User: My target is a DRBM domain-containing protein from Fistulina hepatica ATCC 64428. Where does my antibody Fv sit on it?

Target: MNNQHIDGSVRLNNYLQAKNRLNALNYEQYMEGPRNAPTWTVRVKIDGVVLGSASGRQIHIARDLAANQALETLIQAWGY

Starting design: VH: QVQLVESGGGVVKPGGSLRVSCVVSGFTFSSYSMHWVRQAPGKGLEWVSSISIDGSATNYAESVKGRFTISRDNAKNSLYLQMNSLRAEDTAVYYCARAELGPERPLVLDPWGQGTLVTVSS VL: QAVVTQPPSVSGAPGQRVIISCTGSGSNILGANIVHWYQQLPGTAPKLLIYGNNNRASGVPDRFSGSKSGTSASLAITGLQAEDEADYYCQSVGNGGIIVFGGGTKLTVL

This is the structural model for those sequences.
């Protein structure tokens, strides 16, 4: 039931494209922990501001979660 | 000069309704999200509600959901808070505040109005 | 339930240093988050003091400074002066645009 985060990066791209702001988007990613069991962290920046961050064992899941968080913040400020 | 001026506060009985307003000047109102923050007498600050630049997205503190409605009229440089089913715990000074989503300043509240007092009393 | 905790009061003598803490609990509210600080002088509206953890707002003296480490943020005031007597609030801004104020700290200058 928590699958809405699977599409977070697509949803964020679509939103930013509709607002003509896709060029503001930047992803940062890094890993921590043992090499054989790393934890990935993804940060989503919009115009240099970190608006989403998530960590996990699978980088694309962390990326979608971080993107969905950023999208929620953007909607709160910029609207739908 | 940037100004935010709240009005519409007063005394109302429990269960009543009241609308407070915030009129702004000195900046492009439609470029900023807006927030209501309240402060009960002798107490701390409590975030109440926010509205996006175009009015399409609204958010509310759990304590006011279903009772309060935030709105804005960008042509009139005006922000509103309709308060229904008022309770004693809604007694507070209500501030409007401007917010922006910019570098190093995400959701900073600056400036604030001087506030308008709402008293819910029998 | 996200909670941000501040001490209810702090005090210091003129010229001394005081520190006001801002600590998150519950759902990881201060971890990767940015914190802003506000000063509220008696009988007035709050005004922005520190934004983005450690940047002073326009007109704020450099004896005010902010810092953040982990789930804790701090406001430091050095060279304490009588006019610093006020209430101080931190504001957490979390992922997804969550806004939470601390409970406020009353600073008394002795």
């Amino acid at each position: 039931m928590n699958n809405q985060h699977i599409d977070g990066s697509v949803r964020l791209n679509n939103y930013l494209q509709a607002k003509n702001r896709l060029n503001a988007l930047n992803y940062e990613q890094y890993m921590e922990g043992p090499r054989n069991a790393p934890t990935w962290t993804v940060r989503v920046k919009i115009d240099g501001v970190v608006l989403g961050s998530a960590s996990g064992r699978q980088i694309h899941i962390a990326r979608d979660l971080a993107a969905n968080q950023a999208l929620e913040t953007l909607i709160q400020a910029w609207g739908y | 000069q940037v100004q935010l001026v709240e009005s519409g506060g007063g005394v109302v009985k429990p269960g009543g309704s009241l609308r407070v307003s915030c009129v702004v000047s000195g900046f492009t109102f439609s470029s900023y999200s807006m927030h209501w923050v309240r402060q009960a007498p002798g107490k701390g600050l409590e975030w109440v509600s926010s509205i996006s630049i175009d009015g399409s997205a609204t958010n509310y503190a759990e304590s006011v959901k279903g009772r309060f409605t935030i709105s804005r009229d960008n042509a009139k440089n005006s922000l509103y808070l309709q308060m229904n089913s008022l309770r004693a715990e809604d007694t507070a000074v209500y501030y409007c505040a401007r917010a922006e989503l910019g570098p190093e300043r995400p959701l900073v509240l600056d400036p604030w109005g001087q506030g308008t007092l709402v008293t819910v009393s029998s | 339930q996200a909670v941000v905790t501040q001490p209810p009061s702090v005090s210091g003598a003129p010229g001394q240093r005081v520190i006001i803490s801002c600590t998150g609990s519950g759902s990881n509210i201060l971890g990767a988050n940015i914190v802003h600080w506000y000063q509220q002088l008696p009988g007035t509206a709050p005004k922005l003091l520190i934004y983005g953890n450690n940047n002073r707002a326009s007109g704020v003296p450099d004896r005010f400074s902010g810092s953040k480490s982990g789930t804790s943020a701090s406001l430091a005031i050095t060279g304490l002066q009588a006019e610093d007597e006020a209430d101080y609030y931190c504001q957490s801004v979390g992922n997804g645009g969550i806004i939470v104020f601390g409970g406020g700290t009353k600073l008394t200058v002795l």

Advisor: It covers the target's C-terminal helix and tail and the neighbouring strand. All structures and effects on binding here are computed predictions, not measurements. Numbering runs sequentially along each chain.

User: What happens with heavy-chain Glu104 to Gly and Leu107 to Phe, in CDR-H3?

Advisor: The candidate ranks about level with the start. Phe107 reaches target Thr73, Gln76 and Ala77, where leucine had no lasting contact, but the pair brings no net gain and is dropped.

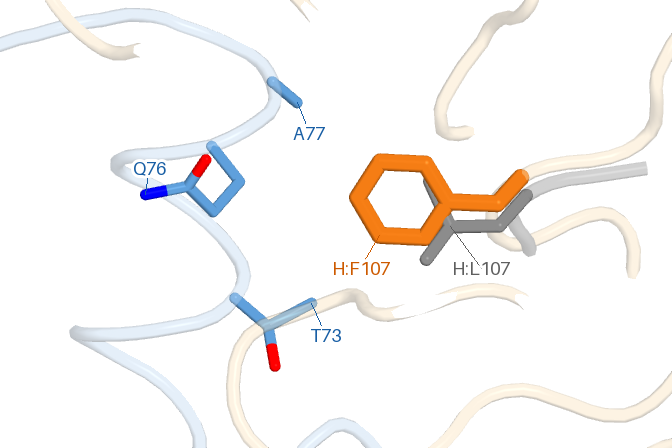
Heavy-chain Leu107 to Phe, old side chain gray and new orange, with target Thr73, Gln76 and Ala77 in blue. The close-ups each come from a single predicted structure, whose polar contacts are dashed; the discussion ignores those that don't recur across predictions.

User: And heavy-chain Leu101 to Phe and Glu104 to Gly, with light-chain Gly96 to Tyr?

Advisor: This ranks worse. In CDR-H3, Phe101 trades target Thr73 for Trp78, while Tyr96 in CDR-L3 settles against target Gln69 and Glu72. These contacts don't explain the decline.

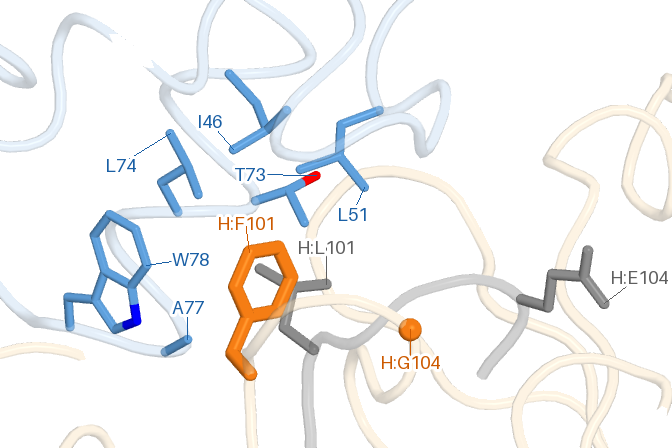
Heavy-chain Leu101 to Phe and Glu104 to Gly, with target Leu51, Thr73 and Trp78.

User: What about heavy-chain Ser56 to Arg and Asn59 to Gln, in CDR-H2?

Advisor: The pair ranks worse. Arg56 rests against target Tyr80 but loses serine's hydrogen bond to its backbone, a plausible cost. Gln59 stays against target Gln76.

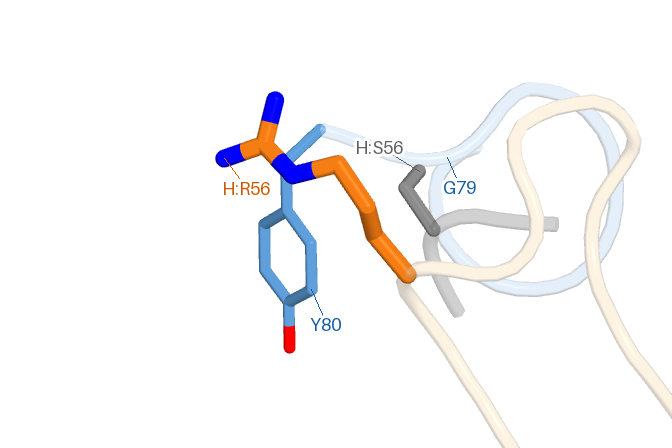
Heavy-chain Ser56 to Arg, with target Gly79 and Tyr80.

User: Heavy-chain Ser33 to Gly and Gly102 to Leu, with light-chain Asn95 to Ser?

Advisor: That ranks far worse. Asn95 hydrogen-bonds to target Gln69 and the Ser53 backbone, and the shorter serine does neither. This may matter most, though no replacement is isolated.

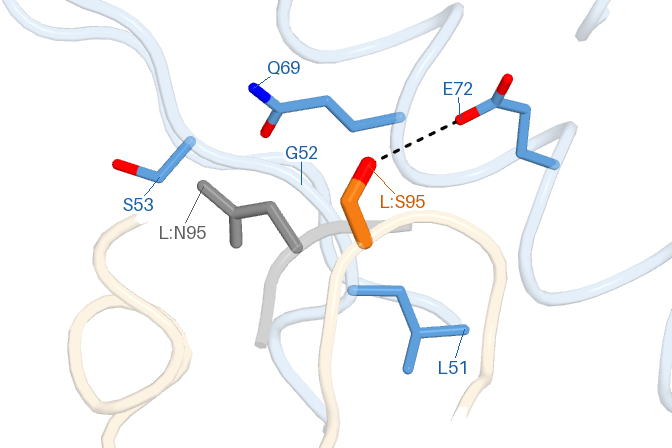
Light-chain Asn95 to Ser, with target Ser53 and Gln69.

User: Heavy-chain Asp54 to Ser and Asn59 to Arg?

Advisor: It ranks worse, despite a salt bridge from Arg59 to target Glu72. Position 54 loses its faint contact with the target's tail, and light-chain Gly97 shifts its backbone hydrogen bond from target Thr73 to Gln76.

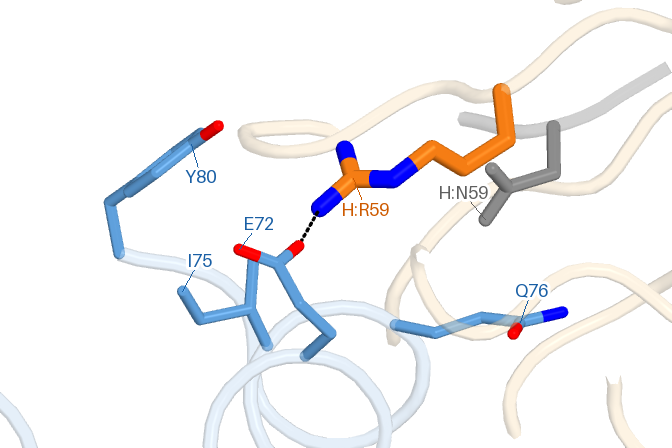
Heavy-chain Asn59 to Arg, with target Glu72 and Gln76.

User: How about heavy-chain Ile53 to Leu, Ala57 to Tyr and Glu104 to Val?

Advisor: Together they rank worse. Leu53 keeps isoleucine's contacts, and Tyr57 adds target Gln76 to Ile75 and Tyr80, so the cause is unclear.

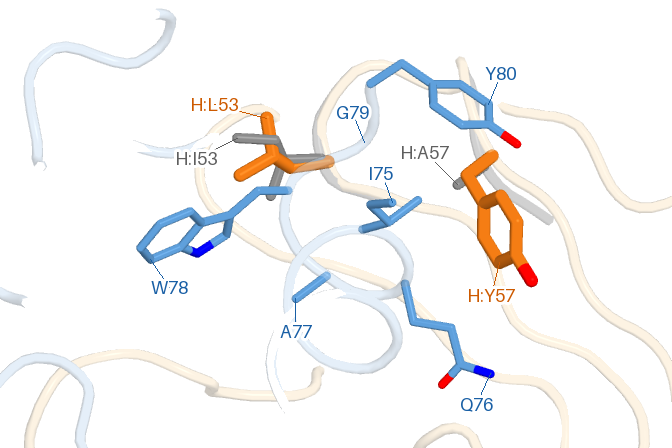
Heavy-chain Ala57 to Tyr and Ile53 to Leu, with target Ile75 through Tyr80.

User: Heavy-chain Ser33 to Asn and Ser56 to Arg, with light-chain Asn95 to Asp?

Advisor: This candidate ranks far worse and cannot be placed reliably on the target. Ser56 and Asn95 both supply hydrogen bonds, so replacing them together may remove needed anchors.

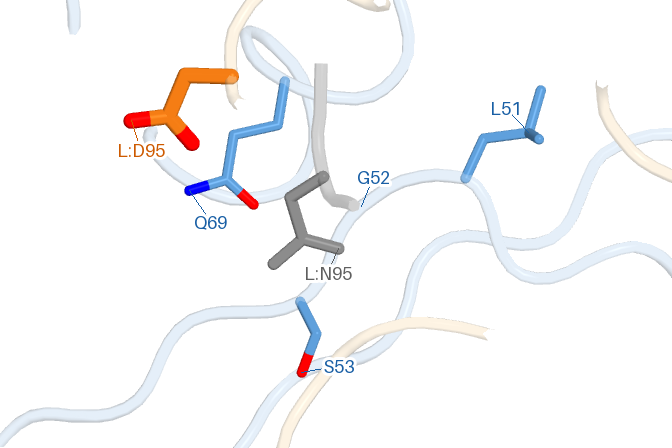
Light-chain Asn95 to Asp, overlaid on the earlier pose, with target Ser53 and Gln69.

User: Heavy-chain Ser33 to Leu, Ser50 to Asn and Leu101 to Glu?

Advisor: It ranks far worse, and its placement is uncertain. Leu101 lies among target Leu51, Thr73, Leu74 and Ala77, a largely nonpolar patch that probably disfavors a charge, though the other replacements may contribute.

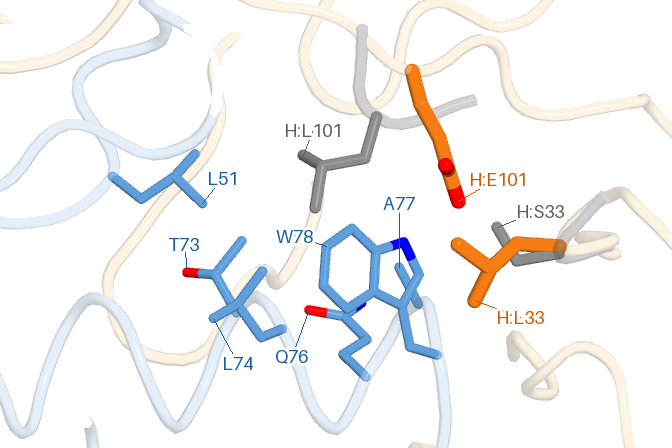
Heavy-chain Leu101 to Glu and Ser33 to Leu, overlaid on the earlier pose, with target Leu51, Leu74 and Ala77.

User: Heavy-chain Ile53 to Thr and Leu101 to Tyr, with light-chain Gly97 to Asp?

Advisor: The set ranks far worse, with no dependable bound arrangement. All three original residues touch the target's helix, which may tolerate the added polarity poorly.

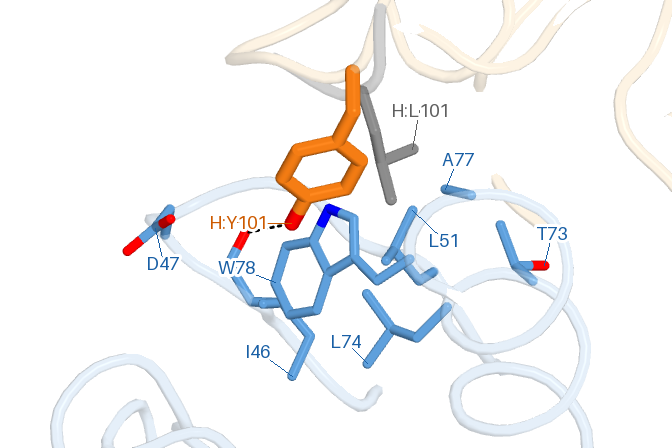
Heavy-chain Leu101 to Tyr, with target Leu51, Leu74 and Trp78.

User: Heavy-chain Leu101 to Phe and Gly102 to Phe, with light-chain Gly97 to Asn?

Advisor: This ranks worse. Phe101 keeps leucine's contacts and Phe102 gains target Ile46, Asp47, Leu74 and Trp78. However, Asn97 loses the backbone hydrogen bond to target Thr73, which may outweigh the added packing.

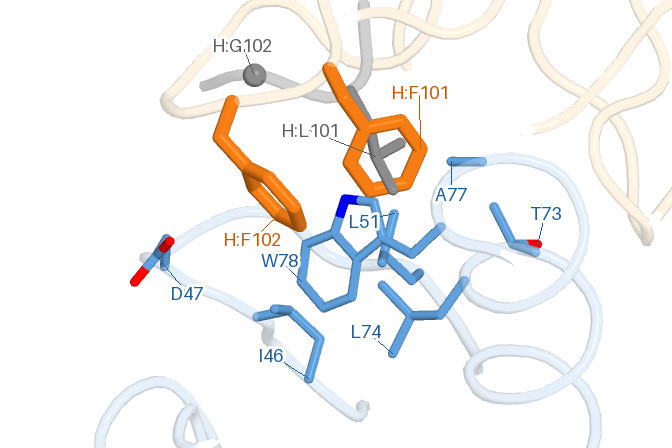
Heavy-chain Leu101 to Phe and Gly102 to Phe, with target Ile46, Leu74 and Trp78.

User: What of heavy-chain Ile53 to Arg, Gly102 to Arg and Pro106 to Ala?

Advisor: The ranking is essentially unchanged, so the start remains the best design so far. Like isoleucine, Arg53 lies against target Trp78 and bonds backbone to backbone with Ala77. Ala106 loosens proline's contact with target Val49.

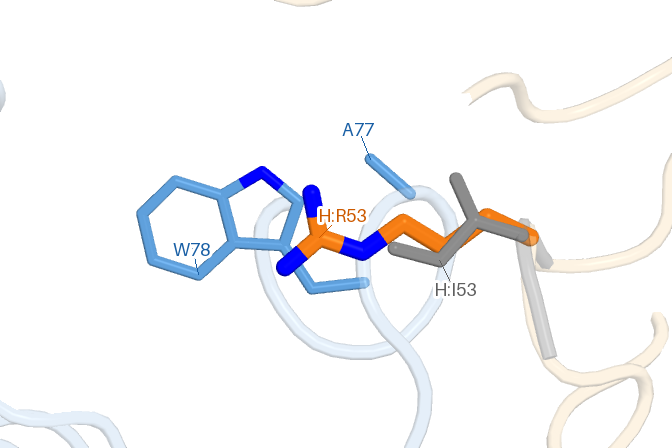
Heavy-chain Ile53 to Arg, with target Ala77 and Trp78.

User: Heavy-chain Glu104 to Gly and Leu107 to Phe, now with light-chain Ala32 to Glu?

Advisor: This ranks better and becomes the best design so far. In CDR-L1, Ala32 only grazes target Ser53, whereas Glu32 forms a salt bridge with target Arg43. Phe107 meets target Thr73 and Ala77. The heavy-chain pair alone is neutral, so Glu32 makes the difference here, probably through charge pairing.

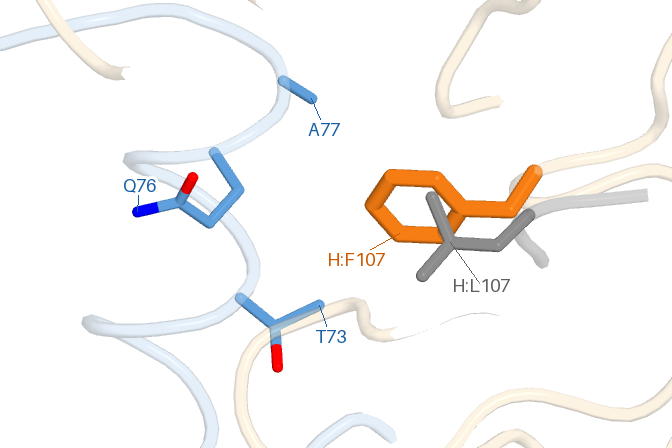
Heavy-chain Leu107 to Phe, with target Thr73, Gln76 and Ala77.

User: From there, heavy-chain Ser50 to Leu and Ser56 to Met?

Advisor: The candidate ranks worse. Leu50 sits more closely against target Gln76, but Met56 gives up the hydrogen bond to the target's Tyr80 backbone, again suggesting that serine's hydroxyl matters.

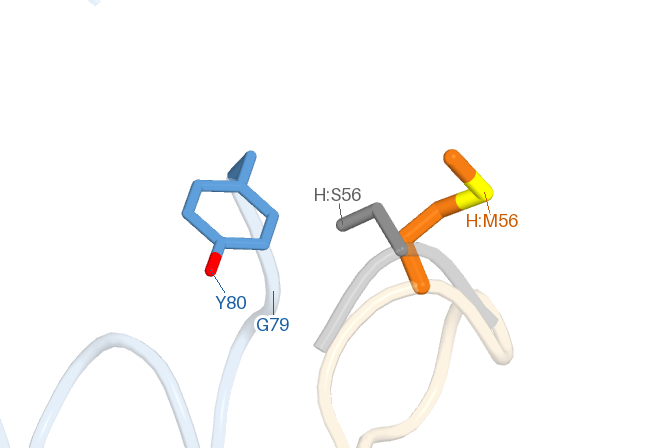
Heavy-chain Ser56 to Met, with target Gly79 and Tyr80.

User: Heavy-chain Ile53 to Ser and Leu101 to Val, with light-chain Asn33 to Tyr?

Advisor: That ranks worse. Ser53 loses target Trp78, Val101 loses target Leu51 and Trp78, and Tyr33 finds no stable partner. The shorter heavy-chain side chains probably cover too little nonpolar surface.

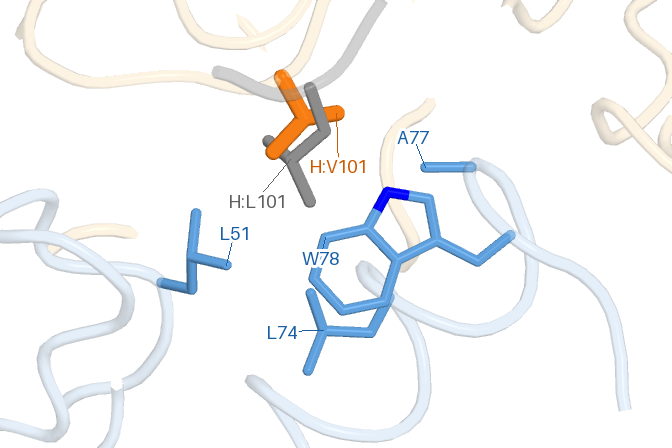
Heavy-chain Leu101 to Val, with target Leu51, Ala77 and Trp78.

User: Heavy-chain Asn59 to Leu with light-chain Gly31 to Arg?

Advisor: It ranks about the same and is not kept. Leu59 gains packing against target Gln76, while Arg31 loses glycine's backbone hydrogen bond with target Val50. The effects may cancel.

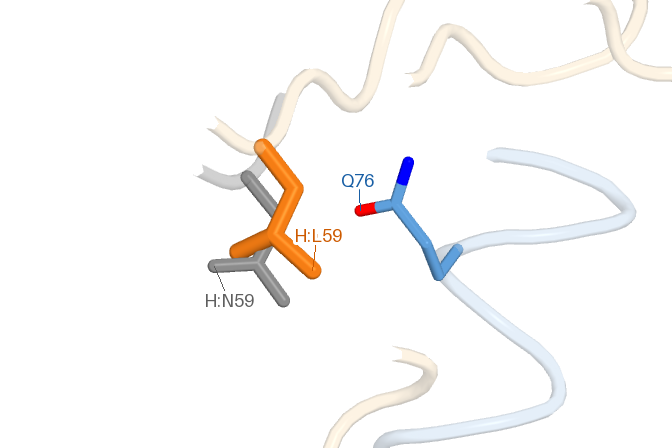
Heavy-chain Asn59 to Leu, with target Gln76.

User: Heavy-chain Gly102 to Arg and Pro106 to Gly, with light-chain Gly96 to Tyr?

Advisor: This ranks better, and all three carry forward. Tyr96 lies against target Gln69 and Glu72, where glycine offers little surface. Arg102 and Gly106 only brush target Val49, while heavy-chain Leu101 moves from target Leu51 to Val49. Tyr96 also appears in a worse candidate, so the gain may depend on CDR-H3 rearranging.

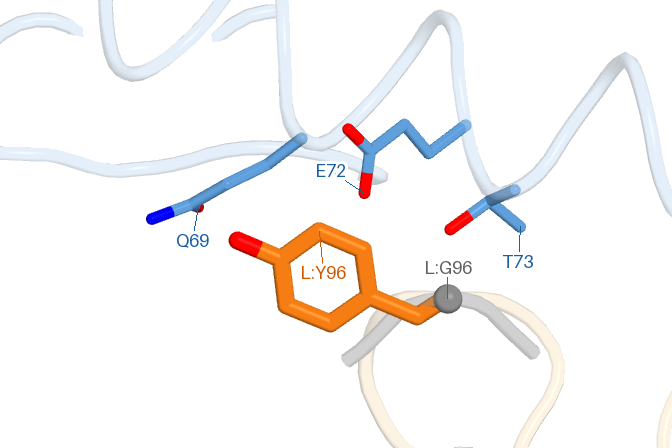
Light-chain Gly96 to Tyr, with target Gln69, Glu72 and Thr73.

User: Heavy-chain Ser50 to Gly and Leu101 to Phe?

Advisor: The pair ranks better and is kept. Phe101 adds target Ile46 and Asp47 to Val49. Position 50 stays clear of the target, but heavy-chain Asn59 gains a hydrogen bond to target Gln76. Earlier Phe101 candidates rank worse, so the ring may need this altered loop, or Gly50 may supply the gain.

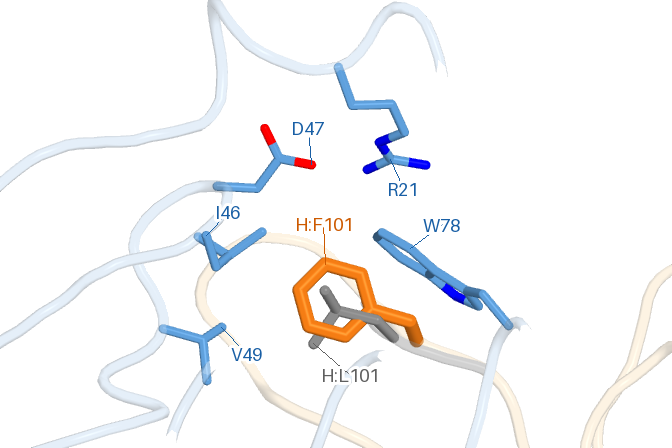
Heavy-chain Leu101 to Phe, with target Ile46, Asp47 and Val49.

User: Which design is best overall?

Advisor: That candidate, which ranks far better than the start and has a confidently predicted interface. It carries heavy-chain Gly50, Phe101, Arg102, Gly104, Gly106 and Phe107, plus light-chain Glu32 and Tyr96.

Final design: VH: QVQLVESGGGVVKPGGSLRVSCVVSGFTFSSYSMHWVRQAPGKGLEWVSGISIDGSATNYAESVKGRFTISRDNAKNSLYLQMNSLRAEDTAVYYCARAEFRPGRGFVLDPWGQGTLVTVSS VL: QAVVTQPPSVSGAPGQRVIISCTGSGSNILGENIVHWYQQLPGTAPKLLIYGNNNRASGVPDRFSGSKSGTSASLAITGLQAEDEADYYCQSVGNYGIIVFGGGTKLTVL

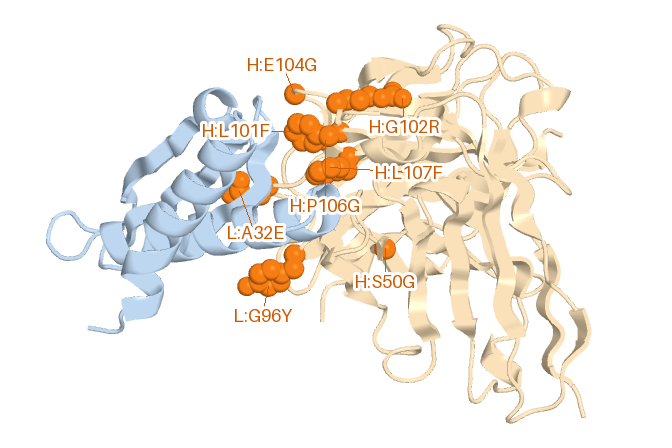
The final complex, target pale blue and binder pale orange, with changed side chains as orange spheres.

User: What does this target want from a binder?

Advisor: The predictions most clearly favor an acidic side chain at light-chain 32, facing target Arg43. Along the target's helix and tail, they favor a side chain at heavy-chain 53 long enough to reach Trp78, and hydrogen bonds from heavy-chain Ser56 to target Tyr80 and light-chain Gly97 to target Thr73.

Aromatic rings are favored only as parts of combinations, alongside a glycine-rich CDR-H3: heavy-chain Phe101 against target Ile46 and Val49, heavy-chain Phe107 against target Ala77, and light-chain Tyr96 against target Glu72.

The warnings also come from grouped replacements. They argue against small or polar residues at heavy-chain 101, and against replacing heavy-chain Ser33 or Ser56, or light-chain Asn95 or Gly97. Extra packing at the cost of an existing hydrogen bond is not predicted to help.